Heavy- and light-chain mutations on an antibody Fv against prephenate dehydrogenase

The surface this binder covers is mostly helical, with one short loop, and it mixes greasy patches with polar and charged side chains. The target is prephenate dehydrogenase from Alteromonadaceae (possibly one domain of it), and the binder is an antibody Fv. Structures and binding effects here are all computational predictions; nothing was measured at the bench.

Target sequence: MLNILENIRQNLALAYEKAQECDQILDQLQQNGQGKFSAIFTDGFVTQATRFKPYVEEIAQDFYPYTQLSEAQQQQIEPQVLAAIVVKLEKVFSTQAKFQQSVSEAE
Starting antibody, heavy then light variable domain: VH: QVQLQQPGAELVKPGASVKLSCKASGYKFTESIIHWVKQRPGHGLEWIGEIWIEFNIINYNEKIQKKATLTADKSSSTAFMQLSSLTSEDSAVYYCAREVRGQFLGVWGAGTTVTVSS VL: DILLTQSPAILSVSPGERVSFSCRASQSVSDQLHWYQQRTNGSPRLLIKYATERVSGIPSRFSGSGSGTDFTLSINSVESEDIANYYCQQSGQLPKTFGSGTKLEIK

Modelled complex:
């Protein structure tokens, strides 16, 4: 269980770093009048935003309670609860990768 | 060794604002949660809120009027708490404390004594 | 919010006596209960984490017990350096809360 929670934390930190990178690019595009800016995800998140950081912050908020449990309590976490967090992470990573690829190809 | 450094005292006028600092050293600043705790003279400890530096997640004690704003500056390894619209009820010692992979406050600053006086 | 009720407010004992500090939560916090010592003009100091785990460097005369709603901190032979206020703190639910404190005095 500790390895799973640490893996989630590490991936969340990576998603946040990529979000900062992607959001800088999105800021530049908007400043230049390029592209359409609507919510990045239409489904799967409570957040509706034109940037990635708010979505990663939603996932971090979902994850926070599990970081507050003792080791004994963490051993009792139902796996399906963590799966919802992983699904959100995977959606963010997938979309970040597609965005970064589209920016690279336009260059 | 892990340390949290706070200035010893702040004297402020009623209605003003103050920004309290908490400078961290001896660990990776972004991997911790910094908590702020108020203690009025003759009173116990009151949790104000926390900031999870890595992800900029901030939780406030909703029972307390929104007096505090928590921020952090990663480049200087410093957490901040701004207190606004100060009254005599805000005269207290304000501690910062560090949480690492747990729910306990293992490292405490020495506290900043805020005195609100005309 | 979870209310932590500490009793008594003041403990007055002779050196060498055994003392117990009570902390009662308004609802279960499982093992998410921590104990702090605060000497006059000092910062709080963590003694016991997760209800029962003594922190490294804390004298063996300190012990913690309980789970759920009823928790006890014990000193099996009080020393003069133990004169302080003692606080419990829960982390099972936001907002995190502290008990009202118990002051230990020497007769």
């Amino acid at each position: 269980m500790l390895n799973i929670l640490e893996n989630i934390r590490q991936n969340l930190a990576l998603a946040y770093e990529k979000a900062q990178e992607c959001d800088q690019i999105l800021d530049q595009l908007q400043q230049n009048g390029q592209g359409k800016f609507s919510a990045i995800f239409t489904d799967g998140f409570v957040t509706q935003a034109t940037r990635f950081k708010p979505y990663v912050e939603e996932i971090a908020q979902d994850f926070y309670p599990y970081t507050q449990l003792s080791e004994a309590q963490q051993q009792q976490i139902e796996p399906q609860v963590l799966a919802a967090i992983v699904v959100k992470l995977e959606k963010v990573f997938s979309t970040q990768a597609k965005f970064q690829q589209s920016v690279s190809e336009a260059e | 060794q892990v340390q949290l450094q706070q200035p010893g005292a702040e004297l402020v006028k009623p209605g003003a604002s103050v920004k309290l600092s908490c400078k961290a050293s001896g660990y990776k600043f972004t991997e911790s949660i910094i908590h702020w705790v108020k203690q009025r003279p003759g009173h116990g400890l009151e949790w104000i809120g926390e900031i999870w530096i890595e992800f900029n997640i901030i939780n406030y004690n909703e029972k307390i009027q929104k007096k505090a704003t928590l921020t952090a500056d990663k480049s200087s390894s410093t957490a901040f708490m701004q207190l606004s619209s100060l009254t005599s009820e805000d005269s207290a010692v304000y501690y910062c404390a560090r949480e690492v992979r747990g729910q306990f406050l293992g490292v405490w600053g020495a506290g900043t004594t805020v005195t609100v006086s005309s | 919010d979870i209310l932590l009720t500490q009793s008594p407010a003041i403990l007055s004992v002779s050196p060498g006596e055994r003392v117990s500090f009570s902390c009662r939560a308004s609802q279960s916090v499982s093992d998410q209960l921590h104990w702090y010592q605060q000497r006059t003009n000092g910062s709080p100091r963590l003694l016991i984490k997760y209800a029962t785990e003594r922190v490294s460097g804390i004298p063996s005369r300190f012990s913690g017990s309980g789970s759920g709603t009823d928790f006890t901190l014990s000193i099996n032979s009080v020393e003069s350096e133990d004169i302080a206020n003692y606080y419990c703190q829960q982390s099972g639910q936001l907002p995190k809360t502290f008990g009202s404190g118990t002051k230990l005095e020497i007769k």

Numbering is sequential along each chain, not an antibody scheme. In the starting model, heavy F55 sits among the target's L12, A13, Y16 and A60, while heavy W52 lies against the target's Y64 and T67. Heavy E50 hydrogen-bonds to the target's Y64, and heavy E54 forms a salt bridge with its R9. The light chain works mainly through polar contacts with the target's Q68, S70 and Q73. Each variant below is compared with the best design so far.

1. This variant combines heavy I33V, heavy E54R and light D31H. The old residues touch the target's Y64, R9 and S70 respectively, with I33 in CDR-H1, E54 in CDR-H2 and D31 in CDR-L1. Together the changes seem to hurt badly, by prediction, and the starting design stays in place. The model gives no trustworthy placement, so there are no new contacts to read. One plausible contributor is E54R, which swaps a negative charge for a positive one facing the target's R9.

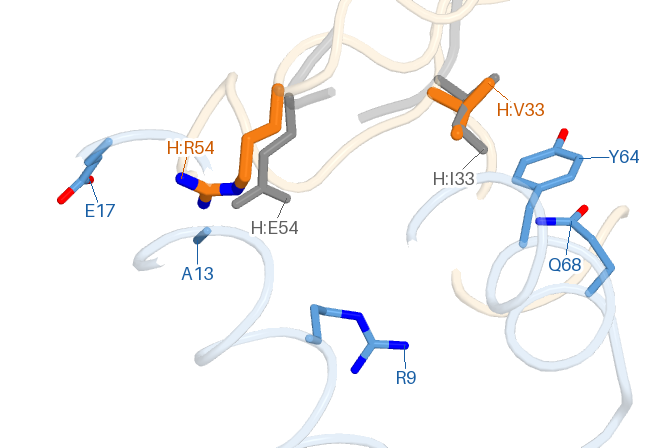
Heavy E54R and I33V near the target's R9 and Y64, with old side chains gray, new ones orange and target residues blue. In every panel, a dashed line is a polar contact in that particular model; the text follows the consensus of the predictions, so the two can differ.

2. Heavy I33F, heavy I57L and light K96R come together. I33 rests on the target's Y64, I57 on its A60 and Q61, and K96, in CDR-L3, hydrogen-bonds to its Y64 and Q68. Carrying all three, the binder forms a predicted interaction far stronger than that of the starting design, and all three carry forward. F33 still covers Y64, L57 now reaches Y64 as well as Q61, and R96 keeps both hydrogen bonds, though light D31 loses its bond to S70. An aromatic ring and a leucine may suit the greasy side of Y64, but the gain can't be divided among the mutations.

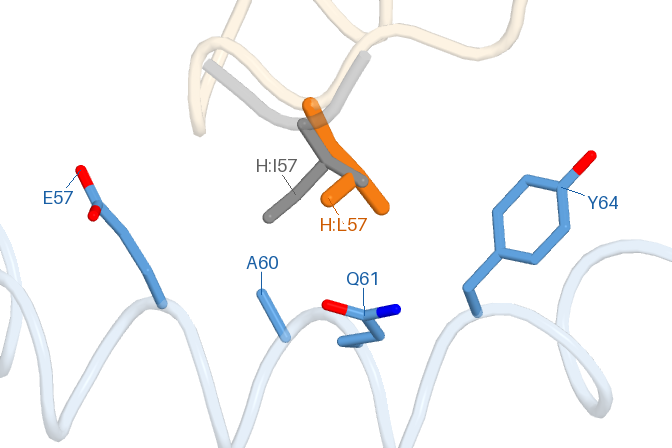
Heavy I57L beside the target's E57, A60, Q61 and Y64.

3. Next are heavy E50F, heavy F55V and light S30N. E50 both contacts and hydrogen-bonds to the target's Y64, F55 fills the space among L12, A13, Y16 and A60, and S30 only grazes Q73. When these are introduced into the best design so far, predicted binding is severely weakened, and none is retained. No reliable interface emerges. Valine's smaller side chain probably fills the F55 site less well, though the other two mutations may share the blame.

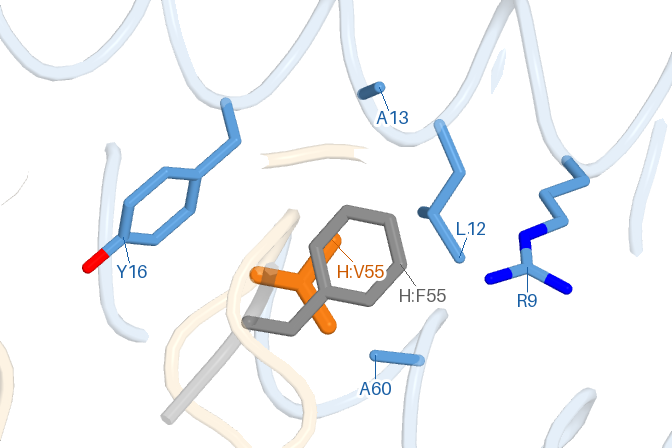
Heavy F55V beside the target's R9, L12, A13, Y16 and A60.

4. Heavy G102N is a single mutation in CDR-H3, where G102 makes only slight contact with the target's T67. Modelled in complex with the target, this variant is seemingly a weaker binder, so G102 stays. N102 finds no lasting partner. Its neighbor, heavy R101, moves against the target's R9, and light Q32 loses its hydrogen bond to Q73. Bringing two positive charges together may be part of the cost.

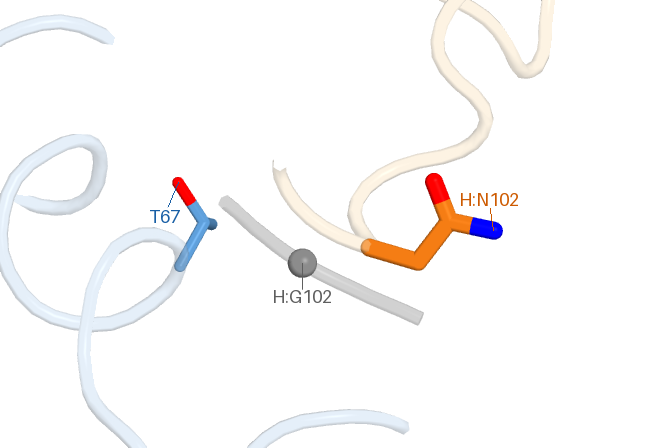
Heavy G102N near the target's T67.

5. Here heavy E50L, heavy L57S and light Y50F are combined. Heavy E50 hydrogen-bonds to the target's Y64, L57 lies against Q61 and Y64, and light Y50, in CDR-L2, covers S70. The changes seem to hurt, according to the prediction, and the best design so far is unchanged. L50 still touches Y64 but can't replace the lost hydrogen bond. S57 contacts A60 and hydrogen-bonds to the backbone of the target's E57 and Q61, while F50 loses S70. New polar contacts evidently don't compensate for the whole set of changes.

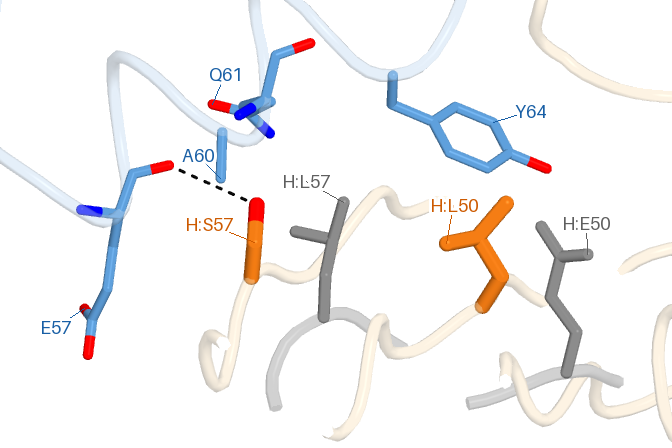
Heavy L57S and E50L near the target's E57, A60, Q61 and Y64.

6. Heavy G102L revisits the glycine that only grazes T67. Carrying it, the binder forms a predicted interaction with the target that is stronger than that of the best design so far, and L102 is carried forward. The leucine lies against the target's S70 and E71. Light S30 and D31 gain hydrogen bonds to Q73 and S70, while heavy Q103 loses its contacts with Q68 and light Q32 its bond to Q73. A likely reason is simply size: leucine offers contact surface that glycine lacks.

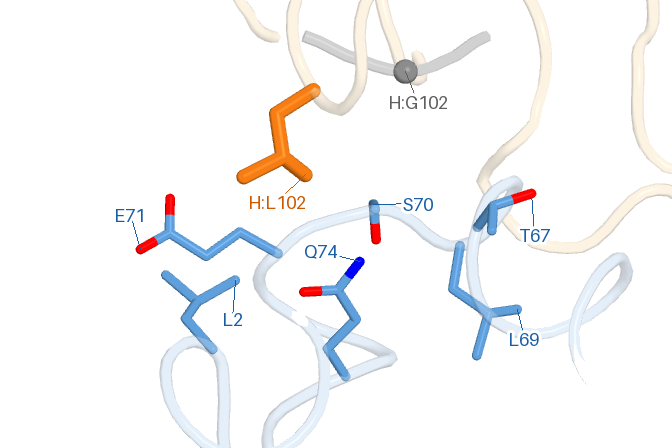
Heavy G102L among the target's L2, T67, L69, S70, E71 and Q74.

7. This variant carries heavy E54F, heavy L102N and light V29I. E54 pairs with the target's R9, L102 covers S70 and E71, and V29 has no steady contact. When the three are introduced into the best design so far, predicted binding is greatly weakened, and all are dropped. The model offers no dependable contacts. Phenylalanine cannot form E54's salt bridge, which may contribute, but the mutations aren't separated.

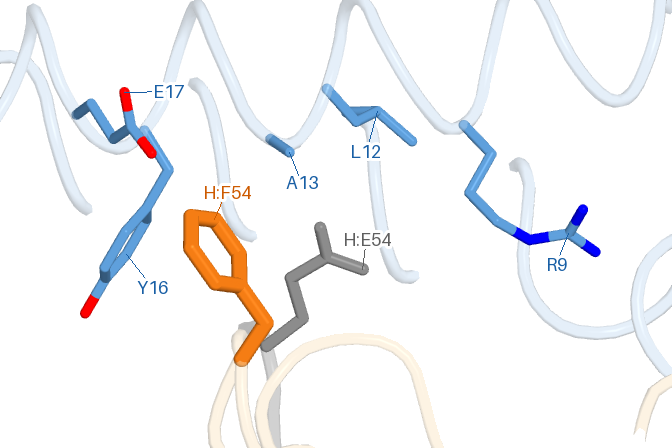
Heavy E54F near the target's R9, L12, A13, Y16 and E17.

8. Heavy E31I, heavy N59Q and light L94I are tried together. E31, in CDR-H1, forms a salt bridge with the target's R9, N59 sits at the edge of Y64, and L94 lies against Y64. Modelled in complex with the target, this variant is seemingly a much weaker binder, and the best design so far stands. No new interface can be read with confidence. Isoleucine removes the charge that pairs with R9, a possible but unisolated cause.

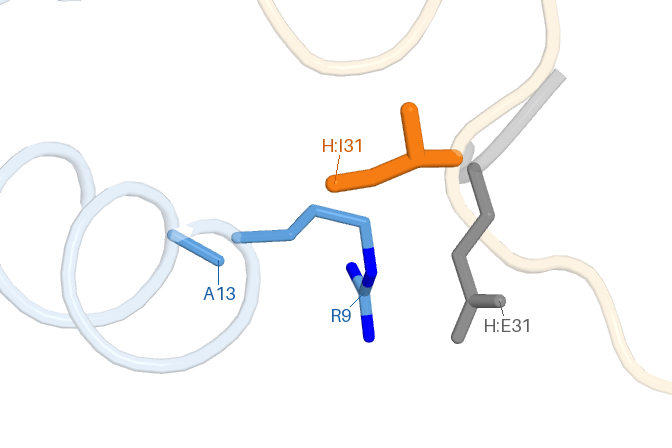
Heavy E31I, laid onto the earlier design's pose, near the target's R9 and A13.

9. Three neighbors in CDR-H3 change at once: heavy R101M, heavy L102N and heavy Q103E. R101 forms a salt bridge with the target's E6, L102 covers S70 and E71, and Q103 has no steady contact. The combined change seems to help, by prediction, and all three mutations are carried forward. M101 now rests on T67, while N102 touches E71 and hydrogen-bonds to Q74; E103 still has no steady contact. Heavy E54 loses its salt bridge with R9. N102's polar side chain suits Q74, but the benefit belongs to the trio as far as anyone can tell.

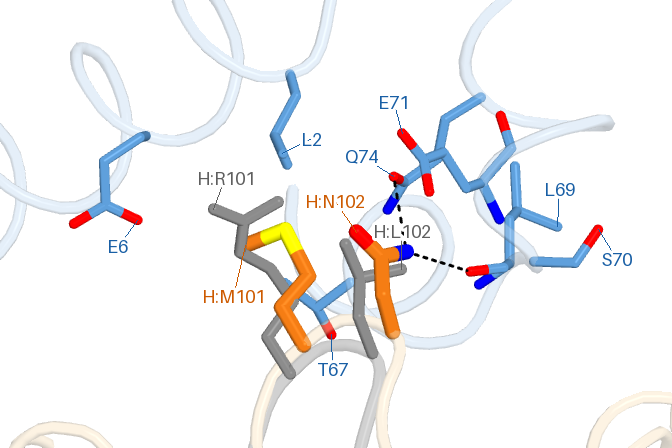
Heavy L102N and R101M near the target's E6, T67, S70, E71 and Q74.

10. Light Y50I is a lone mutation at a tyrosine resting on the target's L69 and S70. Carrying it, the binder forms a predicted interaction with the target that is weaker than that of the best design so far, so Y50 stays. I50 keeps S70 but loses L69, and light S30 loses its hydrogen bond to Q73. The salt bridge between heavy E54 and R9 returns, yet doesn't rescue the variant. Isoleucine probably covers less surface than tyrosine's larger ring.

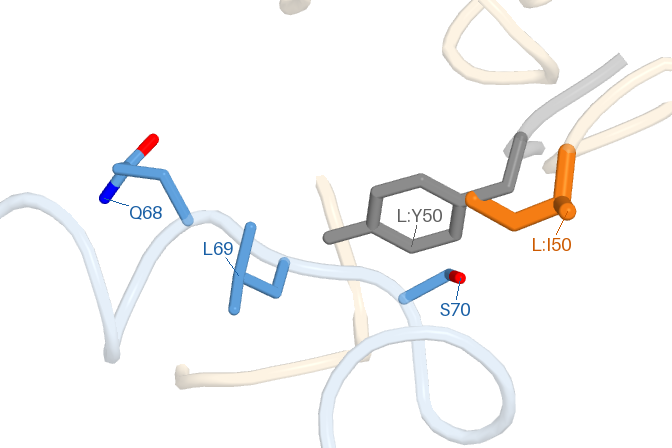
Light Y50I beside the target's Q68, L69 and S70.

11. Heavy F55Y adds only a hydroxyl group to the ring held among the target's L12, A13, Y16 and A60. When it is introduced into the best design so far, predicted binding is weakened, and F55 stays. Y55 keeps most of those neighbors and gains a hydrogen bond to the backbone of A13. Meanwhile, heavy W52 loses F63 and heavy E54 loses A13. The extra polar group may be poorly suited to such a greasy site.

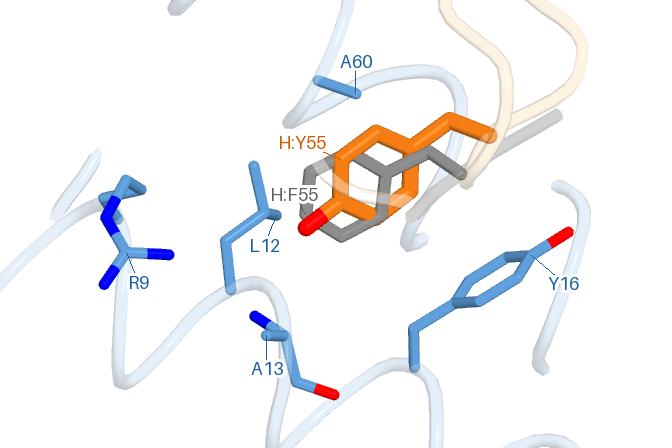
Heavy F55Y among the target's R9, L12, A13, Y16 and A60.

12. Heavy N102I is tested alone, replacing the asparagine that touches the target's E71 and hydrogen-bonds to Q74. Modelled in complex with the target, this variant is seemingly a far weaker binder, so N102 remains. I102 turns to L2 instead, giving up both earlier partners. Isoleucine's side chain can't hydrogen-bond to Q74, which likely matters in this version of the loop.

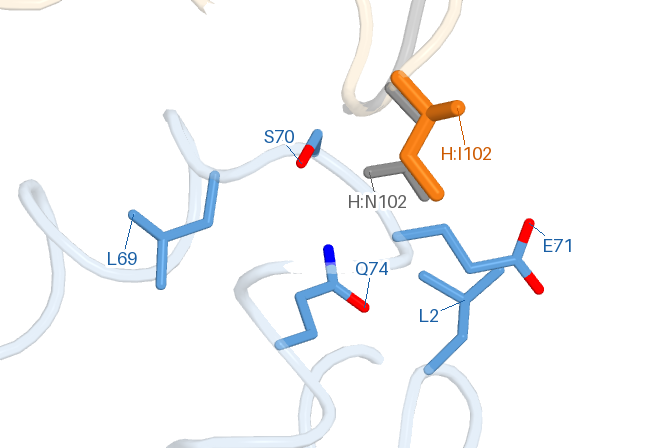
Heavy N102I near the target's L2, L69, S70, E71 and Q74.

13. Heavy E54A, light Q32H and light Y50Q are combined. E54 rests on the target's A13, Q32 hydrogen-bonds to Q73 and the backbone of Q68, and Y50 covers L69 and S70. The changes seem to hurt badly in the prediction, and none is adopted. The whole pose shifts: H32 and Q50 lose steady contact, and A54 has only a backbone-to-backbone hydrogen bond with the target's S38. Losing several anchors at once may explain the move, but not which mutation starts it.

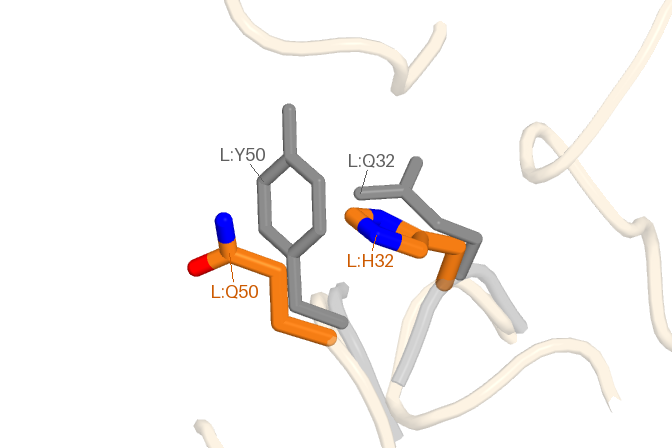
Light Q32H and Y50Q, with the old binder laid onto the new pose and no target residue close enough to be drawn.

14. Heavy E31D, heavy E54N and light R96M form the next set. E31 brushes the target's R9, E54 rests on A13, and R96 hydrogen-bonds to Y64 and Q68. Carrying them, the binder forms a predicted interaction with the target that is much weaker than that of the best design so far, which stays unchanged. No firm contacts can be assigned. Methionine can't replace arginine's hydrogen bonds, a reasonable suspect among three.

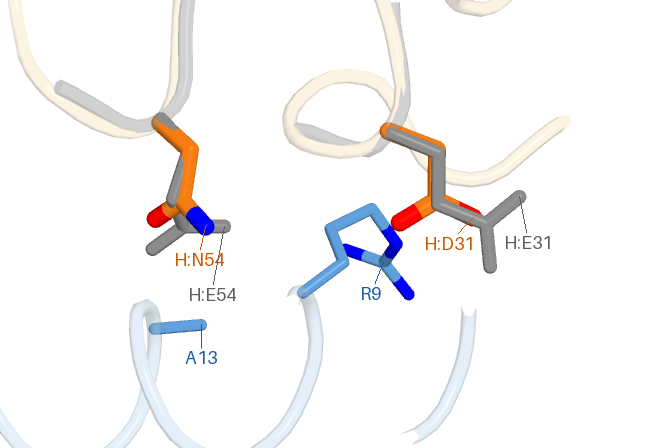
Heavy E54N and E31D, laid onto the earlier design's pose, near the target's R9 and A13.

15. Now heavy E99R, heavy N102G and light L94M. E99 hydrogen-bonds to the target's Q68, N102 engages E71 and Q74, and L94 lightly meets Y64. When these are introduced into the best design so far, predicted binding is drastically weakened, and all three are discarded. The resulting pose is too uncertain to interpret. Glycine has no side chain to engage E71 or Q74, which may account for part of the loss.

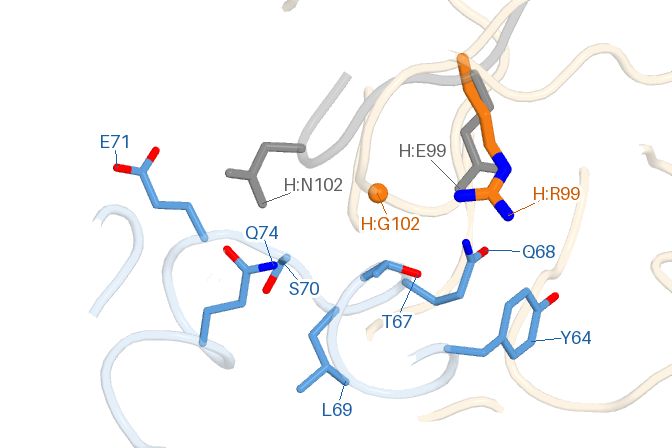
Heavy N102G and E99R, laid onto the earlier design's pose, near the target's Y64, Q68, E71 and Q74.

16. Heavy W52R, heavy N102D and light Y50V change three contact residues. W52 spans the target's A60, F63, Y64 and T67, N102 engages E71 and Q74, and Y50 covers L69 and S70. Modelled in complex with the target, this variant is seemingly a far weaker binder, and the best design so far holds. Its contacts can't be resolved. Aspartate would put a negative charge near the target's E71, one possible problem.

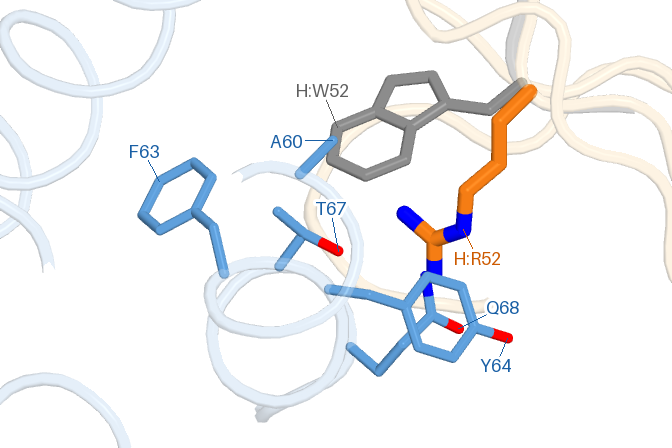
Heavy W52R, laid onto the earlier design's pose, near the target's A60, F63, Y64, T67 and Q68.

17. Heavy W52I, heavy N102K and light D31L are combined. W52 and N102 have the partners just described, while D31 hydrogen-bonds to the target's S70 and touches Q73. The changes seem to hurt badly, again by prediction, and none is carried forward. The model settles on no credible interface. Isoleucine is much smaller than tryptophan and likely covers less of the helical surface, though its share of the loss is unknown.

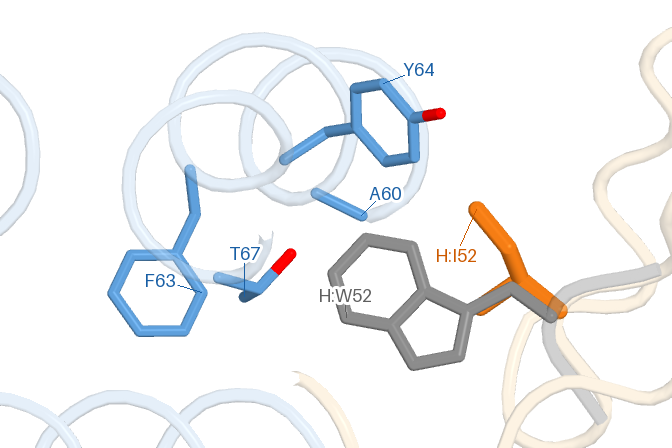
Heavy W52I, laid onto the earlier design's pose, near the target's A60, F63, Y64 and T67.

The overall best is therefore the variant from paragraph 9. It carries heavy I33F, I57L, R101M, G102N and Q103E plus light K96R, and is predicted to bind far more strongly than the starting antibody.

Final antibody, heavy then light variable domain: VH: QVQLQQPGAELVKPGASVKLSCKASGYKFTESFIHWVKQRPGHGLEWIGEIWIEFNLINYNEKIQKKATLTADKSSSTAFMQLSSLTSEDSAVYYCAREVMNEFLGVWGAGTTVTVSS VL: DILLTQSPAILSVSPGERVSFSCRASQSVSDQLHWYQQRTNGSPRLLIKYATERVSGIPSRFSGSGSGTDFTLSINSVESEDIANYYCQQSGQLPRTFGSGTKLEIK

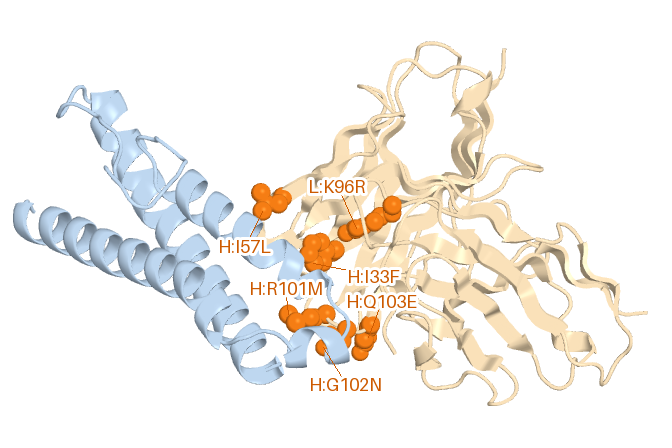
The whole final complex, with the target pale blue, the binder pale orange and the side chains that differ from the start shown as orange spheres.

What does this target want from a binder? The predictions favor large, greasy side chains on heavy CDR-H2. F55 has the clearest support, since tyrosine alone is worse there and valine fails within a set. W52 looks important too, although both replacements came with other mutations. F33 and L57 belong to a successful set, so their separate value is unknown.

Around that core, the predictions favor hydrogen-bonding side chains: heavy E50 and light R96 toward the target's Y64, heavy E99 and light Q32 toward Q68, and light S30 and D31 toward Q73 and S70. Changes at these positions fared poorly, apart from light K96R, but always in company. Light Y50 should stay a tyrosine; isoleucine alone is worse.

Heavy position 102 depends on its neighbors. Leucine beats glycine beside R101 and Q103, where asparagine alone loses; asparagine works beside M101 and E103, where isoleucine alone fails badly. Such loop residues are best redesigned together.

Avoid shrinking F55 or giving it a hydroxyl, and be wary of positive charge facing the target's R9. Don't chase a single salt bridge, either: the best design loses the one between heavy E54 and R9, and regaining it doesn't rescue light Y50I.